Scientist: The target here is a DUF6916 domain-containing protein from Oceanospirillaceae, and the sequence may be just one domain of it. The binder is an 84-residue minibinder.
Target sequence: MEAITYDSMESLLGQQVTLSDQADNSVRLTISEVERTALDGDDWEAFAVSLEGQDDFRVPQGMYRLTHEAIGSGELFITAHGPTEYQAVISRKR
Starting binder sequence: SEAYNRIMNIIEEMLREVKELMKEVKDPELLEALAQLYDALDMFKKKLEEKKEEDPDYEVTEYDVGVLDFLVQRLENLLARIRQ

Modelled complex:
């Protein structure tokens, strides 16, 4: 069962999630926005997750594991749009 | 600004190229990767358009360039896979 879905991310709006790398370094990010993207439809689940960090760390762009007790964990690709602004765009064939 | 227009033109060119590749490619895994890249490019374009709409004095940042560089790299990697 996929942990990272539109519904699971929307249910976590405003909450913190743990983002970890392969070396088990981790940070806490807040889910600030979840929106369906143009690809979303009958054949695709597609959405963007906006994540907010803090000034005391920077997340380089790349693949990370997102974890939350309510949903488990999944992998996603993070892009950095500002010093504390991140986004993941997820697209999955239904 | 000139930098904003340059980046938007690059994104639009990449969108056109990915769309054309999706017409040619038959491998389902590569088609999924192309669709994902198209969606990511489209979202980035919309995010930049929103920033410009909210602030007409908005100028592209080092972060914006970094996102574009990453998306360019994704396209180049897909092109290499398609050509194999």
């Amino acid at each position: 069962m996929e942990a990272i879905t539109y519904d699971s991310m929307e249910s976590l709006l405003g909450q913190q999630v743990t983002l970890s790398d392969q070396a088990d370094n981790s940070v806490r990010l807040t889910i600030s926005e979840v929106e369906r993207t143009a690809l979303d439809g009958d054949d695709w689940e597609a959405f963007a997750v906006s994540l907010e960090g803090q000034d005391d760390f920077r997340v380089p762009q790349g693949m990370y594991r997102l974890t939350h007790e309510a949903i488990g964990s999944g992998e996603l690709f993070i892009t950095a749009h500002g010093p504390t602004e991140y986004q993941a765009v997820i697209s999955r064939k239904r | 600004s000139e930098a904003y227009n340059r980046i938007m033109n690059i994104i639009e060119e990449m969108l056109r190229e990915v769309k054309e590749l999706m017409k040619e490619v038959k491998d389902p895994e590569l088609l999924e990767a192309l669709a994902q890249l198209y969606d990511a490019l489209d979202m980035f374009k919309k995010k930049l358009e929103e920033k410009k709409e909210e602030d007409p004095d908005y100028e592209v940042t080092e972060y914006d360039v970094g996102v574009l560089d990453f998306l360019v790299q994704r396209l180049e990697n897909l092109l290499a896979r398609i050509r194999q």
What does the site look like?

Colleague: It is mostly a face of β-strands, with loops at its edges. On the target's strands are Glu35, Trp44, Ala46, Ala48, Phe77, Thr79, His81, Glu85, Val89, Ser91 and Lys93; the loops add Thr37, Ala38, Leu39, Arg58, Gln61 and Pro83. So there are greasy patches, exposed strand backbone that can take hydrogen bonds, and charges of both signs.

Scientist: And how does the starting binder cover it?

Colleague: With helices 2 and 3. On helix 2, the binder's Glu32 and Ala35 lie against the target's Trp44, Gln36 hydrogen-bonds to the backbone of Ser91, Asp39 hydrogen-bonds to Thr37, Met43 covers Glu35, Thr37 and Val89, and Lys47 rests on His81. On helix 3, Tyr63 spans Ala80 to Pro83, Val67 touches His81, and Phe70 sits on Phe77 and Thr79. Bear in mind that both the structures and the outcomes are computed: none of these effects has been measured at the bench.

Scientist: Take V18A first, on the binder's helix 1. What does that replacement do?

Colleague: The mutant ranks lower than the parent, so Val18 stays. Neither the valine nor the alanine has a lasting contact with the target, so the interface offers no explanation for the predicted loss.

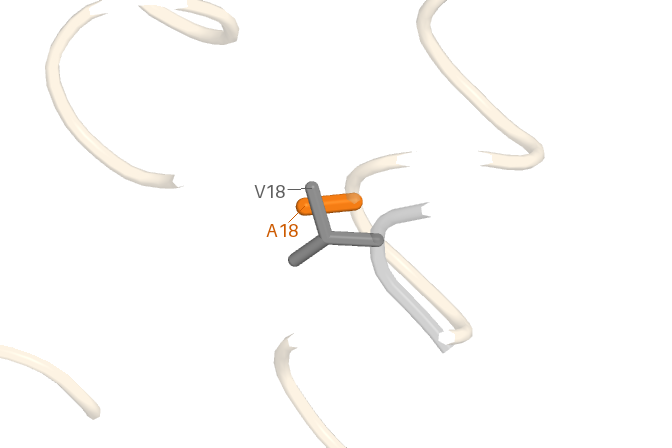
Close-up of V18A, with the old side chain in gray and the new one in orange; target residues would be blue, but none is close enough to be drawn. Each close-up shows one of several predicted models, with close polar atoms joined by dashes; the text goes by what most predictions agree on, which may be fewer bonds.

Scientist: Next, two replacements together: D39E on helix 2 and V67T on helix 3. Asp39 bonds to the target's Thr37, and Val67 touches His81. What happens?

Colleague: The modelled interaction gets weaker, and the parent is kept. That is surprising from the contacts alone. Glu39 keeps the hydrogen bond to Thr37, adds others to the backbone of Ala38 and Leu39, and touches more of the surface. Thr67 gives up His81 for hydrogen bonds to Gln61 and the backbone of Ala80. Elsewhere, though, Gln36 loses its hydrogen bond to Ser91's backbone and Phe70 lets go of Thr79. Those losses may outweigh the new polar contacts, but the pair can't tell us which replacement is responsible.

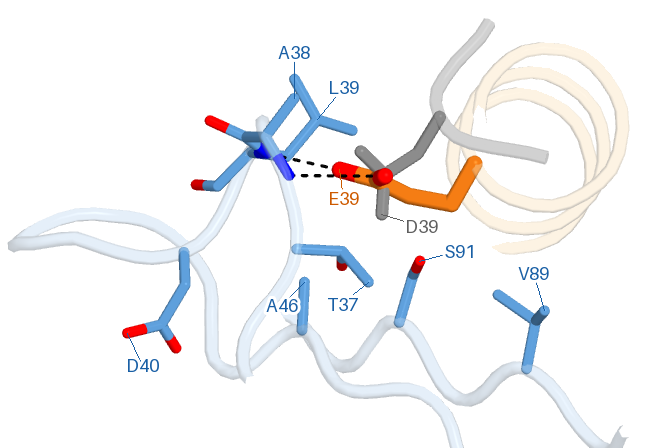
Close-up of D39E, with the target's Thr37, Ala38, Leu39, Ala46, Val89 and Ser91 among the residues drawn.

Scientist: Now helix 3 alone, with Y63E and F70L in one mutant. Tyr63 covers the stretch from Ala80 to Pro83, and Phe70 sits on Phe77 and Thr79. How does it fare?

Colleague: It is predicted to be strongly damaging, and neither replacement is carried forward. Glu63 does find a salt bridge with the target's Arg58, but it keeps only Gly82 from the tyrosine's old footprint. Leu70 still reaches Phe77, and now Gln61, but not Thr79. The likely reason is that one salt bridge does not repay the loss of two aromatic side chains, though how the damage divides between the two positions is unknown.

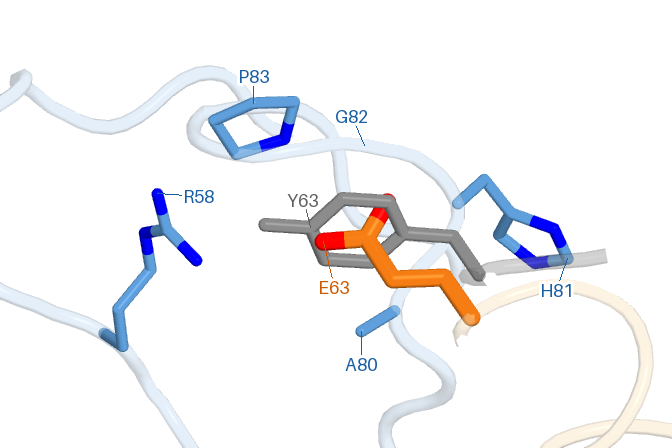
Close-up of Y63E, with the target's Arg58, Ala80, His81, Gly82 and Pro83 drawn.

Scientist: Back to helix 2, with Q36E and M43E together. Gln36 bonds to the backbone of Ser91, while Met43 lies over Glu35, Thr37 and Val89. What is the verdict?

Colleague: A large predicted loss, so the parent is unchanged. The model cannot place this mutant reliably on the target, which means there are no new contacts worth reading. Chemically, Glu43 would bring a negative charge towards the target's own Glu35, and that is a plausible cause. Still, two replacements are in play, and this mutant doesn't separate them.

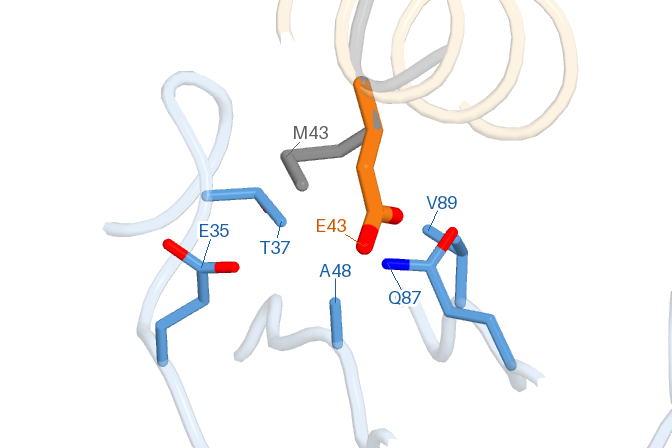
Close-up of M43E, the mutant laid onto the parent's pose, with the target's Glu35, Thr37, Ala48, Gln87 and Val89 drawn.

Scientist: Then Q36E again, this time with A35G. Ala35 is the small residue lying against Trp44. Does the pair help or hurt?

Colleague: It hurts: the mutant ranks lower, and the parent stays. Glu36 holds on to both the hydrogen bond to Ser91's backbone and the contact with Ser91 itself. Gly35 only grazes Leu39, Trp44 and Ser91. A few contacts appear elsewhere, including Ala40 on Val89 and Val67 on Thr79, yet they don't rescue the prediction. Losing alanine's methyl group beside the tryptophan may contribute, but the blame can't be assigned from this pair.

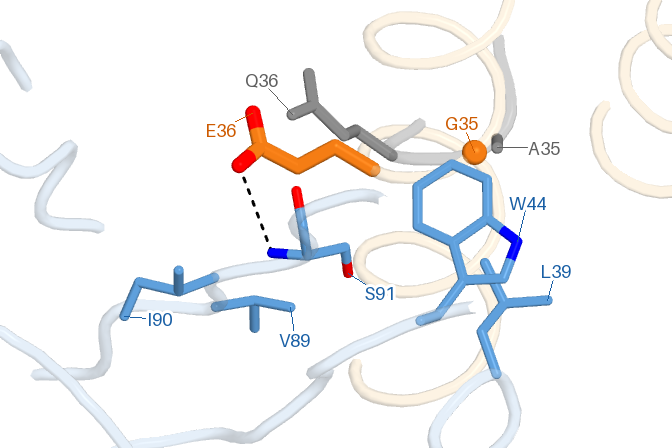
Close-up of Q36E and A35G, with the target's Leu39, Trp44, Val89, Ile90 and Ser91 drawn.

Scientist: What about K47Y with Y63F? In the parent, Lys47 and Tyr63 both touch His81, from different helices.

Colleague: The modelled interaction gets much weaker, and both original residues remain. No dependable placement comes out for this mutant, so its contacts can't be compared. Y63F removes only a hydroxyl, whereas K47Y swaps a flexible positive chain for a bulky ring, so the second looks like the more drastic change. That is a guess from chemistry; neither is tested alone.

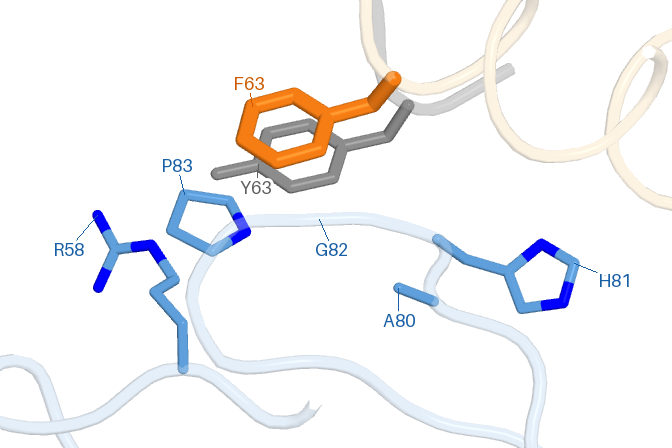
Close-up of Y63F, with the target's Arg58, Ala80, His81, Gly82 and Pro83 drawn.

Scientist: Here is a cleaner question: Q36E by itself. Glutamine and glutamate are nearly the same size. Is the difference noticeable?

Colleague: Very much so: the mutant ranks far lower, and Gln36 is retained. Glu36 still touches Ser91 but no longer hydrogen-bonds to its backbone, and Tyr63 loses Ala80. Ala40 gains Val89 and Phe70 gains Gln61, without making up for it. I'd infer that a neutral amide suits this strand backbone better than a negative charge. One caution: with A35G the same glutamate kept its hydrogen bond and the predicted loss was smaller, so the lost bond can't be the whole story.

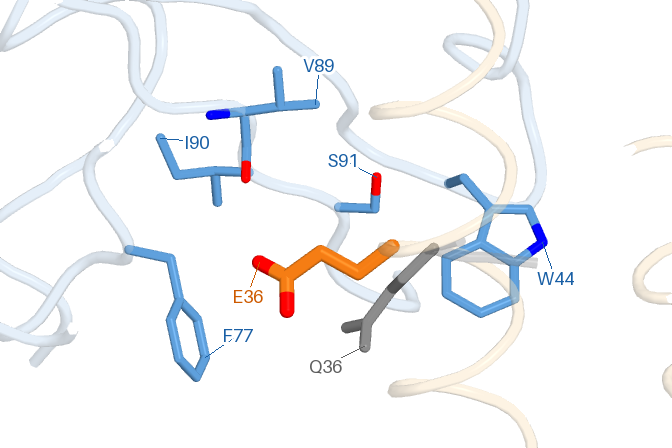
Close-up of Q36E, with the target's Trp44, Phe77, Val89, Ile90 and Ser91 drawn.

Scientist: On helix 3, V67D is a single replacement where the valine touches His81. What does an acid do there?

Colleague: It is predicted to be badly damaging, and Val67 stays. The mutant has no trustworthy pose on the target. A plausible reason is that aspartate puts a charge where the parent has a nonpolar contact.

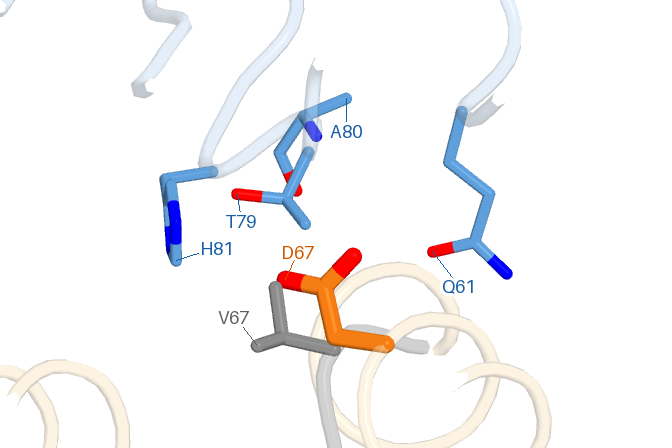
Close-up of V67D, with the target's Gln61, Thr79, Ala80 and His81 drawn.

Scientist: Now the start of helix 2: P28M. Pro28 has no steady contact with the target. Does methionine change that?

Colleague: A predicted gain: this mutant becomes the new parent, and P28M is carried forward. Met28 reaches the target's Lys93, plausibly because a long, flexible, nonpolar side chain can lie along the carbon chain of a lysine. The neighbourhood shifts too. Leu31 now covers Trp44, Glu32 hydrogen-bonds to the backbone of Lys93, and Gln36 moves its hydrogen bond from the backbone of Ser91 to that of Val89. In exchange, Met43 gives up Val89.

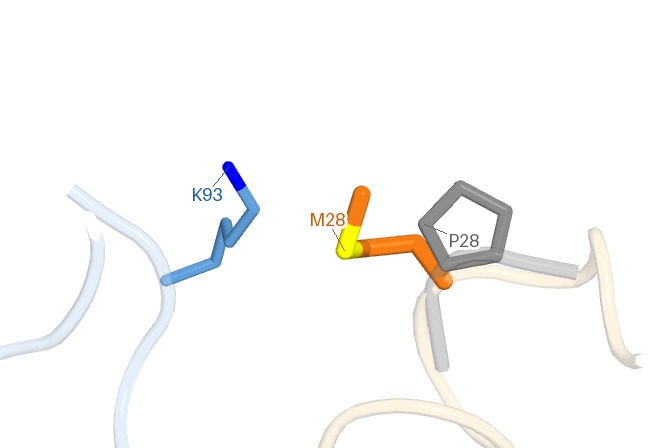
Close-up of P28M, the old binder laid onto the new pose, with the target's Lys93 drawn.

Scientist: On that new parent, A35G comes back, this time alone. Is the glycine acceptable now?

Colleague: No, the modelled interaction gets weaker, and Ala35 is kept. Gly35's own backbone makes a hydrogen bond to Ser91, but the alanine's contact with Trp44 is gone. The inference is that even one methyl group against the tryptophan is worth having. Glycine also tends to loosen a helix, which could add to the loss.

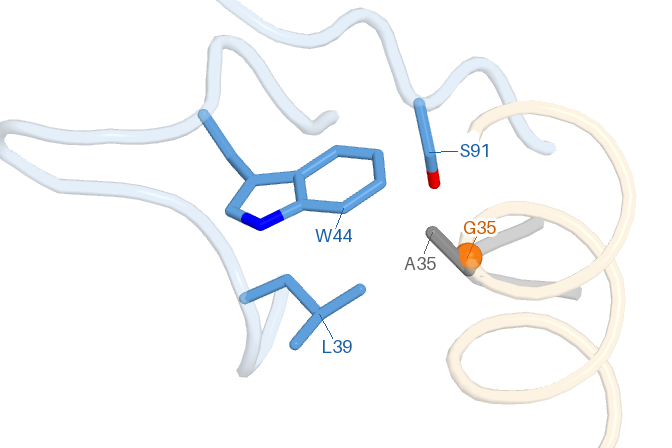
Close-up of A35G, with the target's Leu39, Trp44 and Ser91 drawn.

Scientist: E2R is at the far end of helix 1, and Glu2 touches nothing on the target. What does reversing its charge do?

Colleague: The mutant ranks higher, so E2R joins P28M in the parent. Arg2 makes no steady contact either, so the interface doesn't tell us why. It is a predicted gain without a visible cause, and a weak basis for any rule.

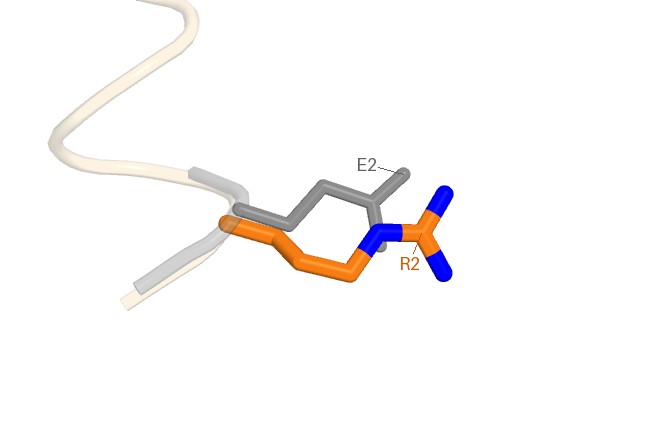
Close-up of E2R, with no target residue close enough to be drawn.

Scientist: Position 39 again, with D39F. In the current parent, Asp39 hydrogen-bonds to Thr37 and to the backbone of Leu39. What does a large ring do in its place?

Colleague: It is predicted to be severely damaging, and the aspartate remains. The model finds no stable arrangement for this mutant. Phenylalanine is bulky, and its side chain cannot make the hydrogen bonds that Asp39 makes, which probably accounts for much of it.

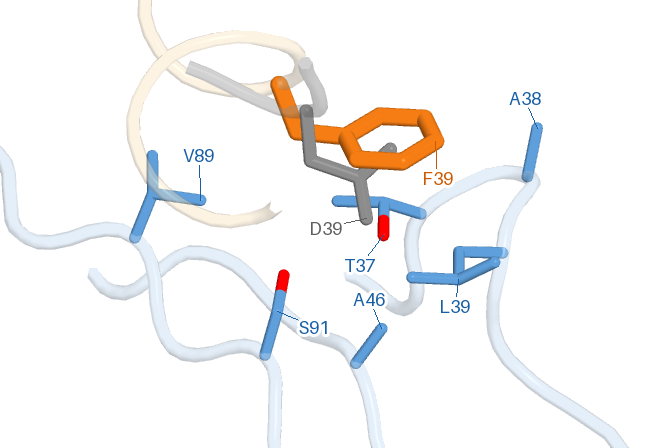
Close-up of D39F, with the target's Thr37, Ala38, Leu39, Ala46, Val89 and Ser91 drawn.

Scientist: Q36E and M43E return as a pair, now on the parent with P28M and E2R. Gln36 bonds to Val89's backbone here, and Met43 covers Glu35 and Thr37. Does the new background matter?

Colleague: Not for the verdict: it is again a large predicted loss, and the parent stands. Once more the binding pose can't be pinned down. An acid at 43 would still approach the target's Glu35, so repulsion between like charges remains a reasonable suspicion.

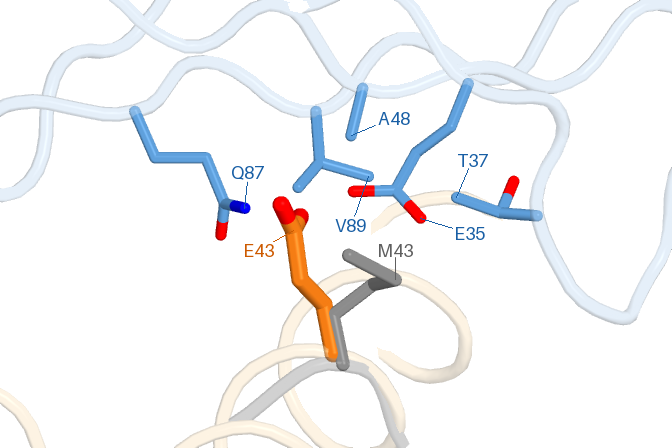
Close-up of M43E, the mutant laid onto the parent's pose, with the target's Glu35, Thr37, Ala48, Gln87 and Val89 drawn.

Scientist: E32K is another charge reversal, this time at the interface. Glu32 touches Trp44 and Lys93 and hydrogen-bonds to Lys93's backbone. What follows?

Colleague: A steep predicted loss, so Glu32 is kept. Lys32 still lies against Trp44, but everything it had at Lys93 disappears. Nearby, Leu31 leaves Trp44, Gln36 loses its bond to Val89's backbone, and Tyr38 leaves Leu39; Met43 regaining Val89 is small compensation. The simplest reading is that a positive side chain is poorly placed next to the target's positive Lys93.

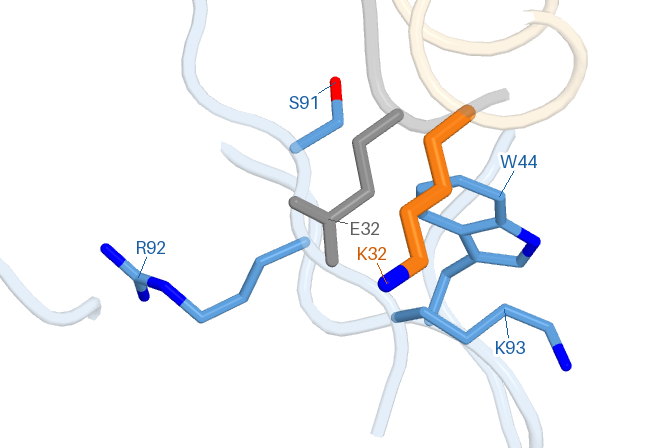
Close-up of E32K, with the target's Trp44, Ser91, Arg92 and Lys93 drawn.

Scientist: Now a pair on two helices: K19M on helix 1 and D39S on helix 2. Lys19 only skims Leu39, while Asp39 has its hydrogen bonds to Thr37 and to Leu39's backbone. Which way does it go?

Colleague: Upwards: the pair is predicted to be advantageous, and both replacements enter the parent. Met19 skims Leu39 just as the lysine did. Ser39 keeps a hydrogen bond to Thr37 and adds one to Ser91. Around them, Met22 now covers Leu39, and Asp42 hydrogen-bonds to the backbone of Ala38. There is a price, since Glu32 loses its contacts with Lys93 and Phe70 loses Thr79. A small, neutral, polar residue seems to fit at 39, but the two replacements arrive together, so neither can claim the gain.

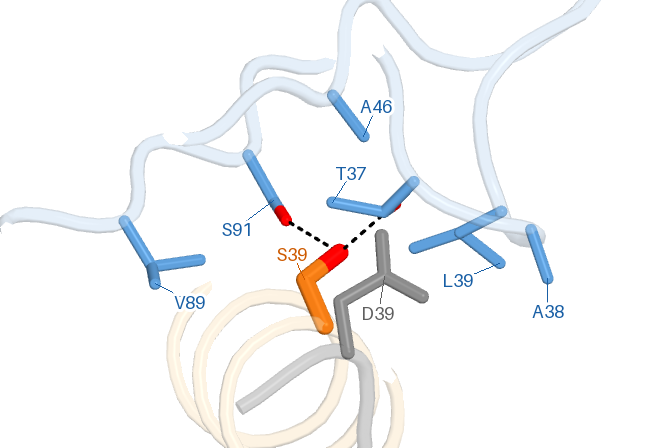
Close-up of D39S, with the target's Thr37, Ala38, Leu39, Ala46, Val89 and Ser91 drawn.

Scientist: On this parent, Q36E with M43E once more. Met43 now lies over Glu35, Thr37 and Ala48. Is the pair any better tolerated?

Colleague: No, it ranks far lower, and nothing is carried forward. The mutant again lacks a pose one could rely on. In three different backgrounds the pair gives the same answer, which fits an acid being unwelcome beside Glu35, though the two positions are still changed together.

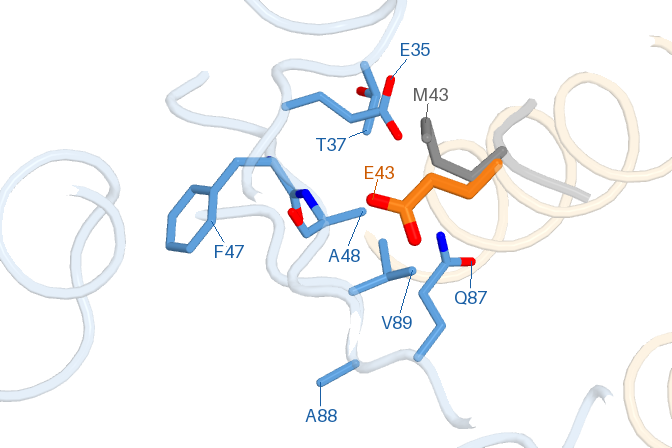
Close-up of M43E, the mutant laid onto the parent's pose, with the target's Glu35, Thr37, Phe47, Ala48, Gln87, Ala88 and Val89 drawn.

Scientist: M8I is on helix 1, away from the target. Does swapping one nonpolar side chain for another register?

Colleague: Hardly: it is predicted to be tolerated, ranking about level with the parent, which keeps its methionine. Neither side chain has a steady contact with the target, so a neutral result is unsurprising.

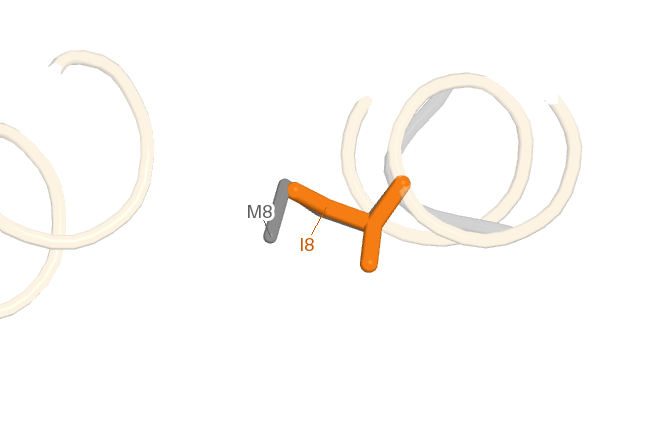
Close-up of M8I, with no target residue close enough to be drawn.

Scientist: And M43E alone, without the change at 36?

Colleague: The predicted loss is large even so, and Met43 stays. This isolates the position: the acid is enough to leave the model without a credible pose. Met43 covers Glu35, Thr37 and Ala48, and a negative charge there would both face Glu35 and replace a nonpolar contact.

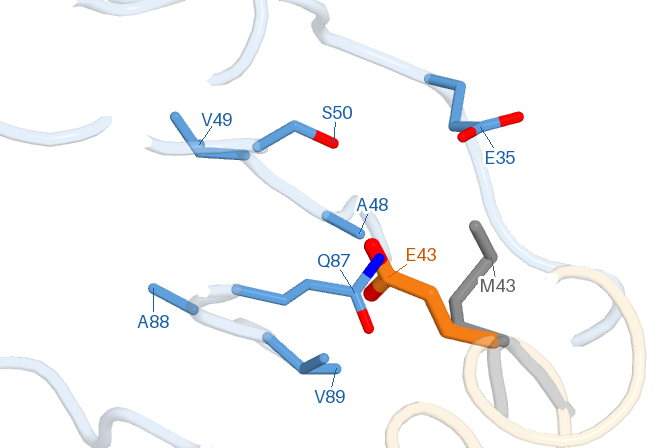
Close-up of M43E, the mutant laid onto the parent's pose, with the target's Glu35, Ala48, Val49, Ser50, Gln87, Ala88 and Val89 drawn.

Scientist: So which design ends up best?

Colleague: The parent carrying P28M, E2R, K19M and D39S. It is predicted to rank far above the starting design, with a confidently modelled interface, though whether it really binds is unknown.
Best design sequence: SRAYNRIMNIIEEMLREVMELMKEVKDMELLEALAQLYSALDMFKKKLEEKKEEDPDYEVTEYDVGVLDFLVQRLENLLARIRQ

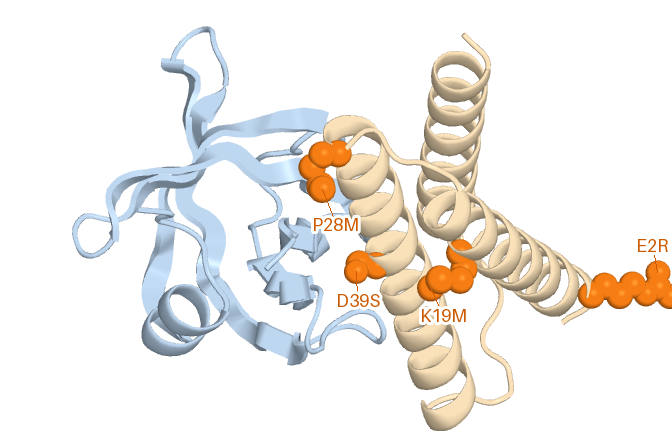
The whole final complex, with the target in pale blue, the binder in pale orange, and the side chains that differ from the start as orange spheres.

Scientist: What does this target want from a binder, then?

Colleague: Helix 2 carries most of the interface, and helix 3 closes the other side. Around the target's Trp44 and Leu39, the predictions favor nonpolar cover: Met22, Leu31 and Ala35, where trimming to glycine costs something. At 28, a long nonpolar side chain that reaches Lys93 is favored over proline. At 32, keep the glutamate and avoid lysine, given Lys93 nearby.

Facing the strand backbone, position 36 favors neutral glutamine over glutamate. Position 39 seems to want something small and polar that can bond to Thr37. Serine does well there alongside K19M, phenylalanine does badly, and the verdict on glutamate is clouded by V67T. Position 43 wants a nonpolar side chain such as methionine, and above all no acid, because Glu35 is close.

Scientist: And around His81 and Phe77?

Colleague: Keep Val67 nonpolar; aspartate is strongly disfavored, and threonine was only seen in a losing pair. Tyr63 and Phe70 look valuable as aromatics, but they were only changed in combinations. Lys47 rests on His81 and pairs with the target's Glu85 in the final model, so a positive charge makes sense there, with the same caveat. Glu50 sits near Glu35 with the same charge, an untested weak spot. As for helix 1 positions that don't touch the target, they can still shift the prediction, as V18A and E2R show, but the contacts give no rule for them.